Editing a minibinder against a trafficking protein particle complex subunit

The target, a trafficking protein particle complex subunit from Rhabditida (possibly a single domain): MSNHIQHLFIINRAGSLIYSWEARTETPEVEKTYEWPIDVHLEEVDQKAVVVFGEKDGIKLRYYVKSVNGETVSGTRLQLGAQQVNVLEYLQEEDHYPVTVKFAAPTVSTNEKIILSSMFHSLFTIAVQLSPCQKSSGVEVLETTQFKLFCLQSRTGVKFVVITSAASNIAADSLLSKMYELYTDFALKNPFYSIDMPIRAQKFDEAIKTLLERAEKNNGAVTF

The starting binder, 87 residues long: SKELLERYIKAFLDFYREVEKLRKEKKGDEKEIYREALRKHPQVAVIASPEFFEFFEQVAEIAKKFGLTFEELLERIRRRVEELLSQ

Co-folded model of the target and the binder:
Amino acid sequence: MSNHIQHLFIINRAGSLIYSWEARTETPEVEKTYEWPIDVHLEEVDQKAVVVFGEKDGIKLRYYVKSVNGETVSGTRLQLGAQQVNVLEYLQEEDHYPVTVKFAAPTVSTNEKIILSSMFHSLFTIAVQLSPCQKSSGVEVLETTQFKLFCLQSRTGVKFVVITSAASNIAADSLLSKMYELYTDFALKNPFYSIDMPIRAQKFDEAIKTLLERAEKNNGAVTF
Amino acid sequence: SKELLERYIKAFLDFYREVEKLRKEKKGDEKEIYREALRKHPQVAVIASPEFFEFFEQVAEIAKKFGLTFEELLERIRRRVEELLSQ
Repeated sequence: MSNHIQHLFIINRAGSLIYSWEARTETPEVEKTYEWPIDVHLEEVDQKAVVVFGEKDGIKLRYYVKSVNGETVSGTRLQLGAQQVNVLEYLQEEDHYPVTVKFAAPTVSTNEKIILSSMFHSLFTIAVQLSPCQKSSGVEVLETTQFKLFCLQSRTGVKFVVITSAASNIAADSLLSKMYELYTDFALKNPFYSIDMPIRAQKFDEAIKTLLERAEKNNGAVTF
Repeated sequence: SKELLERYIKAFLDFYREVEKLRKEKKGDEKEIYREALRKHPQVAVIASPEFFEFFEQVAEIAKKFGLTFEELLERIRRRVEELLSQ
């Protein structure tokens, strides 16, 4: 149903990413019919009409307008019969509504993916390092209007981080403790693993997936 | 590439400075401020959702209590990404 757990990280003492998991599902194309006015914010970025604000209904940031009312958009140009118009201007005219817009996910280079992911994780790593707040359970907590960040640090400096929606009631203390147990069990059972190495093991992925599914199922409930 | 990282950092800094400028001018609520700043600096959309920017600002407020400026926080992010890229 709804996914309240959005990100999970394991970060070594040096701040390097040992493991990451993200709940986000990306669809290659999304189509939606709008009444006036369109509720996603579009701007021209890299010669395309790109979603810059208002992620909703499977439409994500960086998605671009592929077609309008079945007519292909090339860059920002919408073909209407014999003429071309700017799609951003077209969508700002109330007389054109209702309008069906097809959005497509961009092609992102491997280099771009690495940089964006690294920037994203770096901000969360720094946030954990700067946050002095701790619950009585030893879990550090940072809350915003949009999400909650929970962190448990082991004695060896390994950090276990979970990011949830702001409305979540996930039992973060229990989840983080179980993440720690899974990590230590993996390290004990794998003679070729050292404590600071990235984890790239299907069995560990499956264990994390099972843990997260259980935590989502028990959202808002006390679990033991 | 390193050039791409520098462009992304600059885009985020330019966006943040525009948001700060608009807040001082008291033009609209937070949503309208973000929309106007995005109109002026749309390249930031590859790096920062409004949710990400809000989180960044929360971290920046904590950092300010320890004497760390917005620019210094962004510099830490840049350096950390460079370290990860060099691995």

The site centers on a helical stretch of the target that exposes I115, L116, M119, L123 and I126, with polar E112, S118 and S122 alongside. Binder helices 1, 4 and 5 cover this surface, while helices 2 and 3 reach toward target E43 and F53. All structures and binding outcomes here come from computation rather than experiment. Each variant is made from, and compared with, the best design so far, called the reference.

With R80→Q, the binder is expected to bind about as tightly as before. On helix 5, the arginine hydrogen bonds to the backbone of target G15 and rests against target S122. Glutamine bonds to S122 instead, which may offset the loss. The edit is not kept.

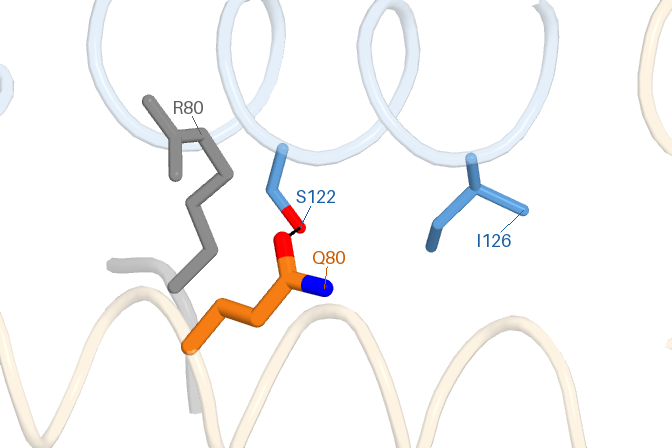
R80→Q near target S122 and I126, with the old side chain gray, the new one orange and target residues blue. Here and below, any dashes link polar atoms that lie close in one sampled model; some don't hold up in repeat predictions, and the text doesn't count them.

As long as L73→P is included, the binder is predicted to fall far short of the reference. The leucine lies against target I126, and the variant has no reliable placement on the target. Proline lacks a backbone amide hydrogen and probably disrupts helix 5.

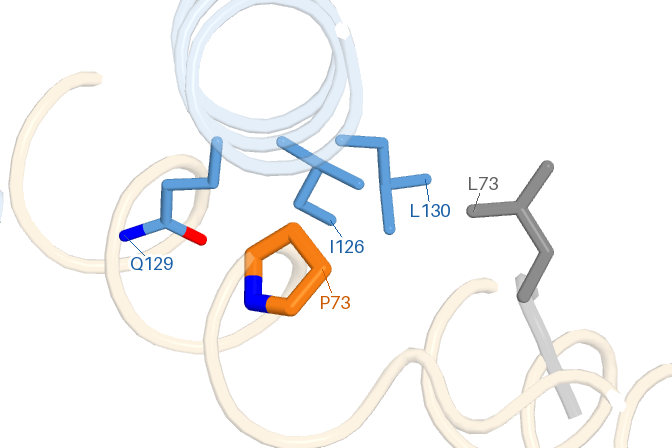
L73→P overlaid on the earlier pose, beside target I126, Q129 and L130.

V81→L leaves a weaker predicted binder. This helix 5 valine fits against target S118 and M119, whereas the leucine variant's position is uncertain. Both side chains are hydrophobic, so the trouble may be leucine's extra length in a snug space.

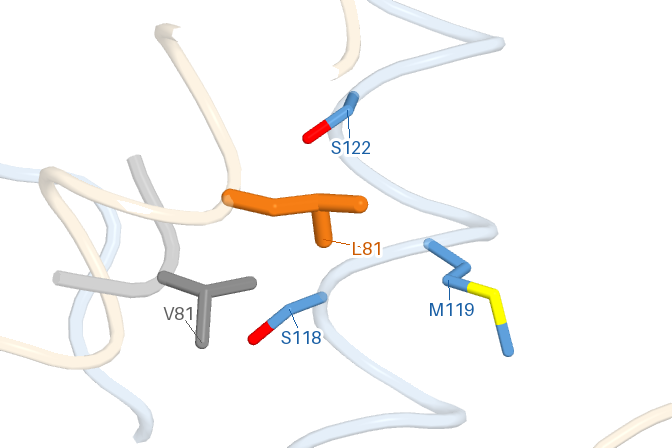
V81→L beside target S118, M119 and S122.

With R35→E/I77→N, the binder is expected to bind much less tightly. R35 on helix 2 touches target H41 and F53, and I77 on helix 5 meets target M119 and L123. No dependable pose emerges for the variant. A polar amide plausibly suits that oily patch poorly, but the charge reversal could also contribute.

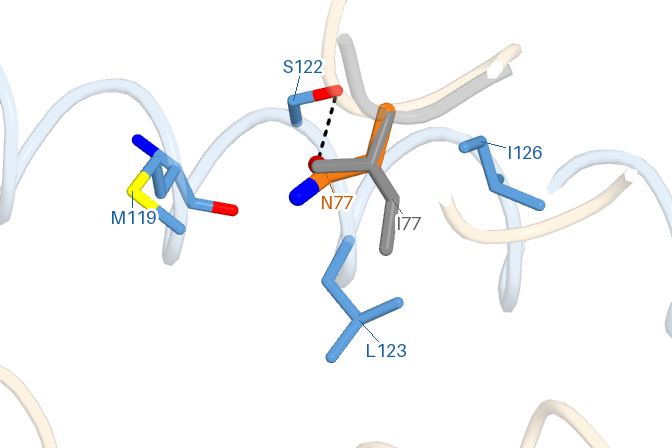
I77→N among target M119, S122, L123 and I126.

Carrying A48→E, the binder is predicted to outbind the reference. The loop alanine only grazes target L61. Glutamate lies against target E112, and a backbone hydrogen bond links it to target R62. The binder shifts, with its R39 forming a salt bridge to target E43 and its V46 meeting target D46, so the gain may reflect the new seating more than the charge. This variant becomes the reference.

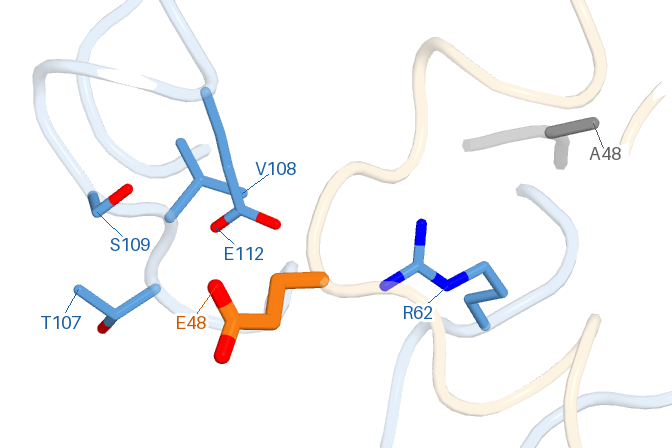
A48→E with target R62, V108 and E112, the old binder overlaid on the new pose.

Q58→V makes for weaker modelled binding. On helix 4, glutamine spans target Q146 and F147, while valine reaches only F147. Binder R39 also loses its salt bridge. Valine's branching close to the backbone may sit awkwardly in this helix.

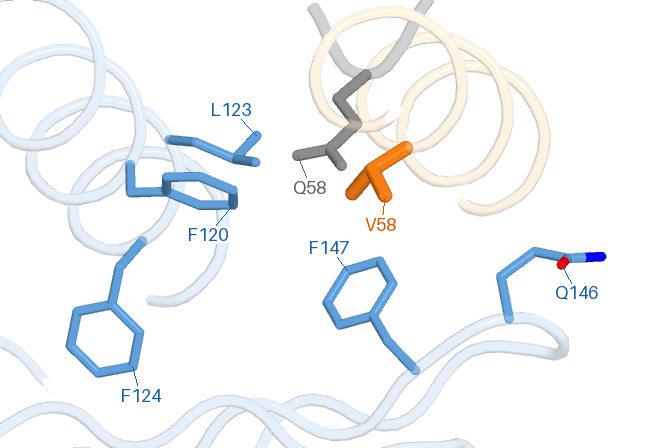
Q58→V near target L123, Q146 and F147.

With S49→Y, binding is expected to be far weaker. The loop serine shares a backbone hydrogen bond with target R62, which tyrosine scarcely reaches. The binder moves and loses contacts with target E43 and D46, suggesting that the earlier arrangement cannot accommodate the ring.

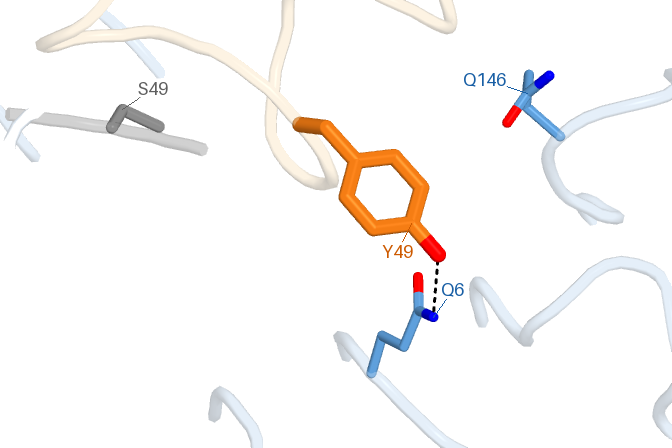
S49→Y near target Q6 and Q146, the old binder overlaid on the new pose.

As long as A45→N/I77→V is present, the binder is predicted to underperform the reference. On helix 3, A45 has a backbone hydrogen bond with target R62, but asparagine finds no stable partner. Valine at 77 still touches target M119 and L123. The contacts point toward position 45, although neither edit is tested alone.

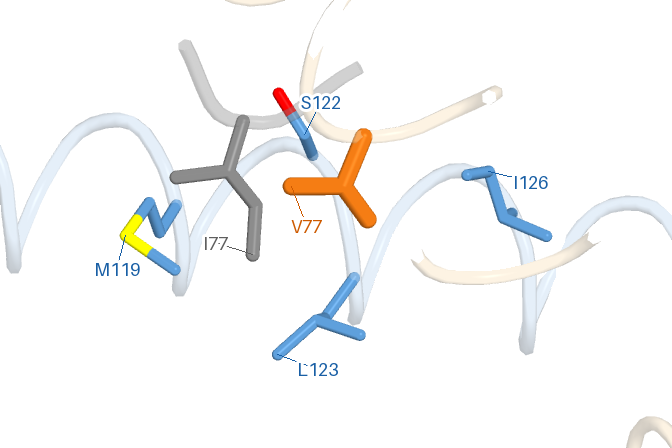
I77→V facing target M119, S122, L123 and I126.

V59→Y lowers the computed affinity. Tyrosine keeps this helix 4 position's contact with target L123 and adds a hydrogen bond to the backbone of target M119. However, binder F55 loses L123 and binder E51 loses target F120. The ring may crowd its neighbors at a cost the new bond cannot repay.

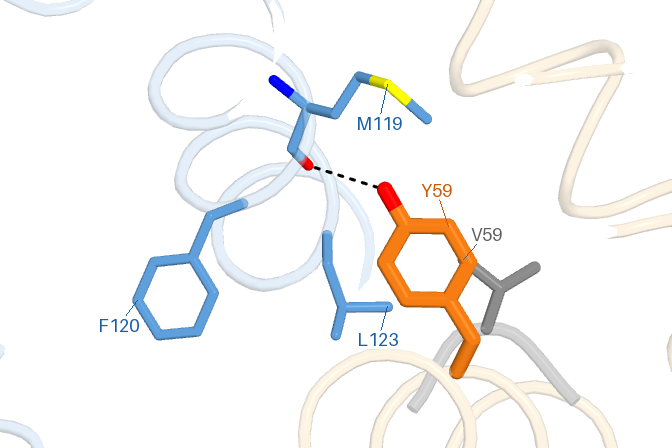
V59→Y beside target M119, F120 and L123.

With F66→A, the binder is expected to hold on far less tightly. The helix 4 phenylalanine covers target L130, S131 and L142, while alanine retains only L130. Distant contacts with target E43 and D46 vanish too, so the large side chain probably helps seat the whole binder.

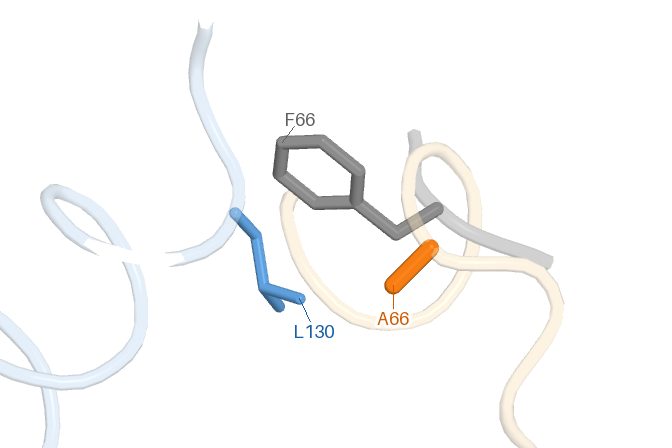
F66→A near target L130, the old binder overlaid on the new pose.

Carrying E48→G/Q58→L, the binder is predicted to track the reference closely. Glycine preserves the loop's backbone bond with target R62, and leucine adds target L123 to the contacts of position 58. Meanwhile binder Y8 loses its hydrogen bond to target E112. Gains and losses may cancel, and neither edit is kept.

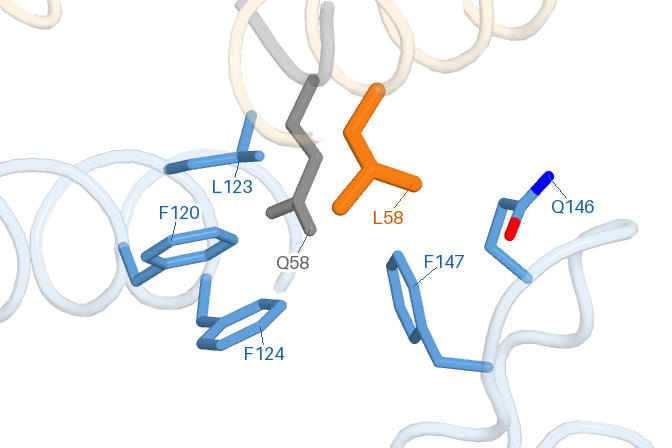
Q58→L near target L123, Q146 and F147.

R76→E leaves a weaker predicted binder. Either side chain touches target I126 from helix 5, so the local contacts do not explain the result. The charge reversal does come with a shifted pose that breaks the salt bridge from binder R39 to target E43.

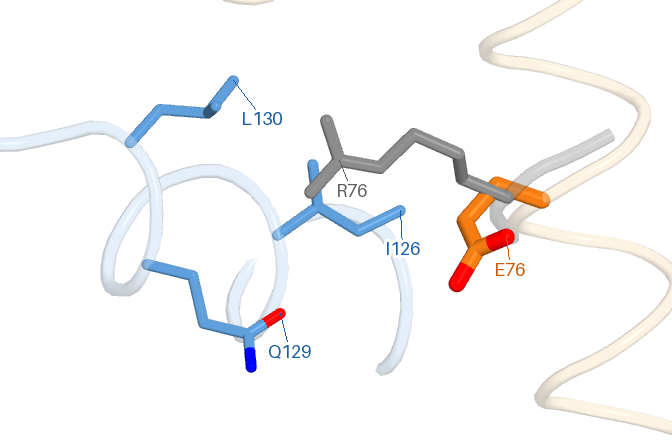
R76→E beside target I126, Q129 and L130.

With E61→N/I77→E, much looser binding is expected. On helix 4, E61 hydrogen bonds to both the backbone and side chain of target T145, while I77 sits on target M119 and L123. The variant cannot be placed with confidence. Burying a charge at 77 is probably costly, though disturbing the T145 bonds could matter as well.

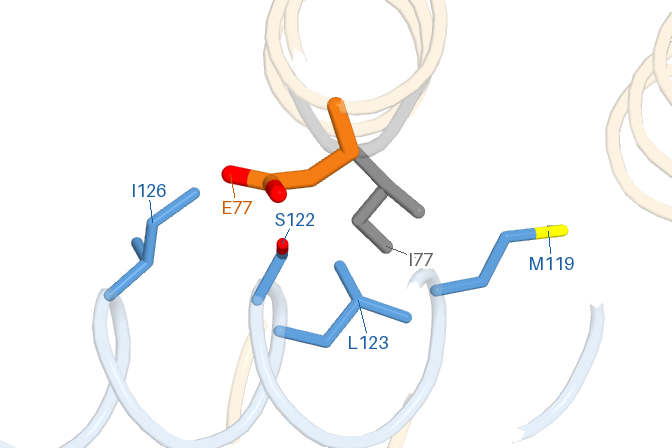
I77→E among target M119, S122, L123 and I126.

When E57→D is included, the binder is predicted to outperform the reference. Both acids merely brush target Q146 from helix 4, and binder R39 and V46 lose their links to target E43 and D46. The contacts offer no clear reason for the gain. This variant becomes the reference, carrying E48 and D57.

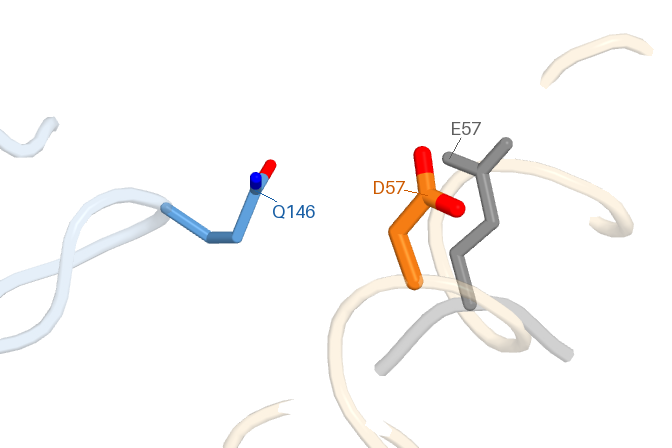
E57→D next to target Q146.

Q58→G/L84→R yields a stronger predicted binder. On helix 5, leucine touches target S118, whereas the longer, polar arginine reaches target G15 and hydrogen bonds to target H121 and S122. Glycine largely withdraws from target Q146 and F147. The pose shifts, and binder E51 gains a salt bridge to target R24. The arginine's bonds are an attractive explanation, but the two edits cannot be separated. Both pass into the reference.

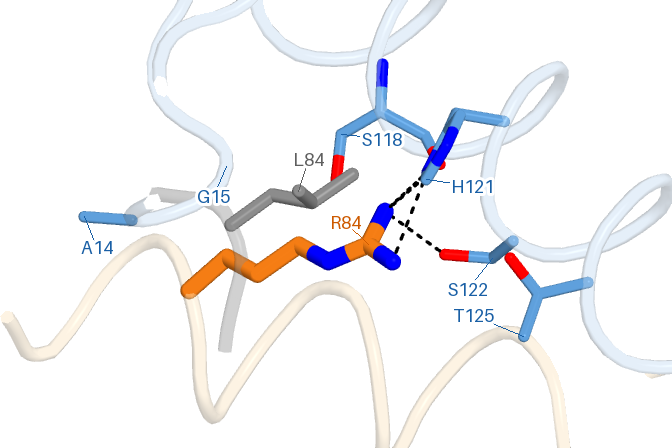
L84→R with target G15, S118, H121 and S122, the old binder overlaid on the new pose.

With V46→S/D57→E, the binder is expected to bind less tightly. Valine on helix 3 leans on target R62, which serine hardly touches. Either acid at 57 contacts target Q146, and binder E51 loses its salt bridge. Undoing the earlier gain at 57 may account for some of the decline, as may the lost valine packing.

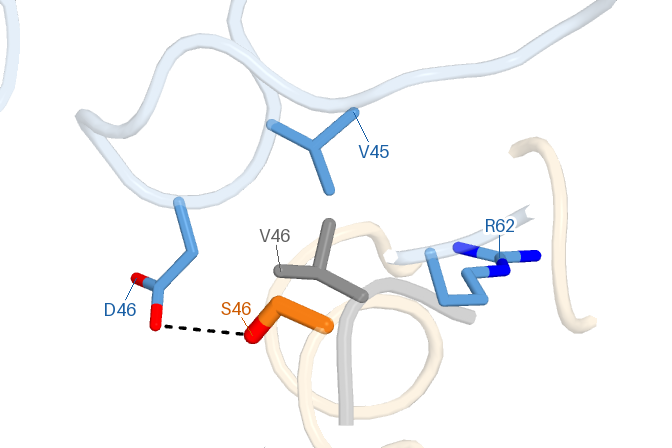
V46→S near target V45, D46 and R62.

As long as F55→Q is included, the binder is predicted to trail the reference. The helix 4 ring lies across target M119, F120 and L123. Glutamine instead bonds to target Q6 and touches target F124 and F147, in a shifted pose lacking the salt bridge to target R24. A polar bond seems a poor trade for covering the hydrophobic center.

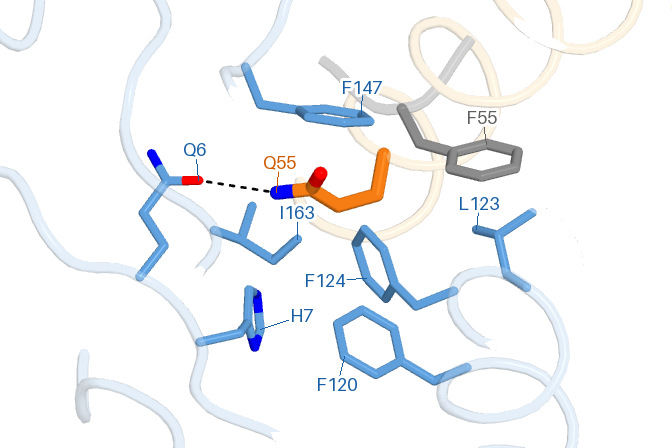
F55→Q among target Q6, F120, L123, F124 and F147.

The best design overall carries A48→E/E57→D/Q58→G/L84→R. Its interface is modelled with confidence, and it is predicted to bind far better than the start.

Its sequence is: SKELLERYIKAFLDFYREVEKLRKEKKGDEKEIYREALRKHPQVAVIESPEFFEFFDGVAEIAKKFGLTFEELLERIRRRVEERLSQ

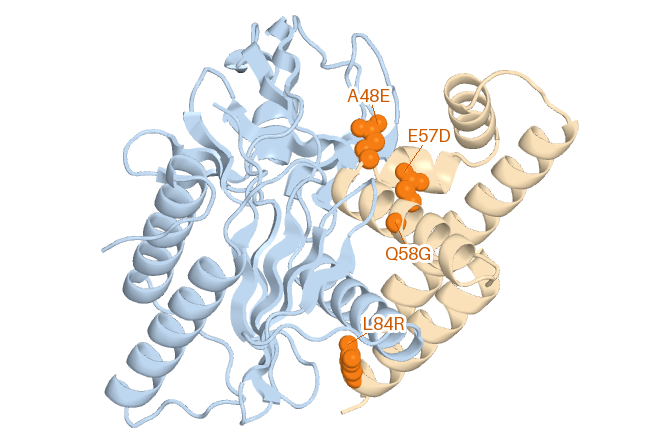
The final complex, with the target pale blue, the binder pale orange and side chains that differ from the start as orange spheres.

For this target, the predictions favor hydrophobic cover along the helical surface from M119 to L130. The binder supplies it with aromatic rings at 55 and 66, aliphatic side chains at 73 and 77, and compact valines at 59 and 81. Polar links surround that center: binder E48 to target K60, binder E51 to target R24, binder E61 to target T145, and binder R84 to target H121 and S122. Binder position 57 prefers aspartate to glutamate, 80 tolerates glutamine in the starting design, and glycine at 58 is supported only together with R84.

The predictions disfavor proline at binder position 73, extra bulk at 49, 59 or 81, valine at 58, an acid at 76 and removal of the ring at 55 or 66. Polar residues at 77 also look unsuitable, though they appear only in paired edits. A new hydrogen bond is best judged alongside the packing it displaces.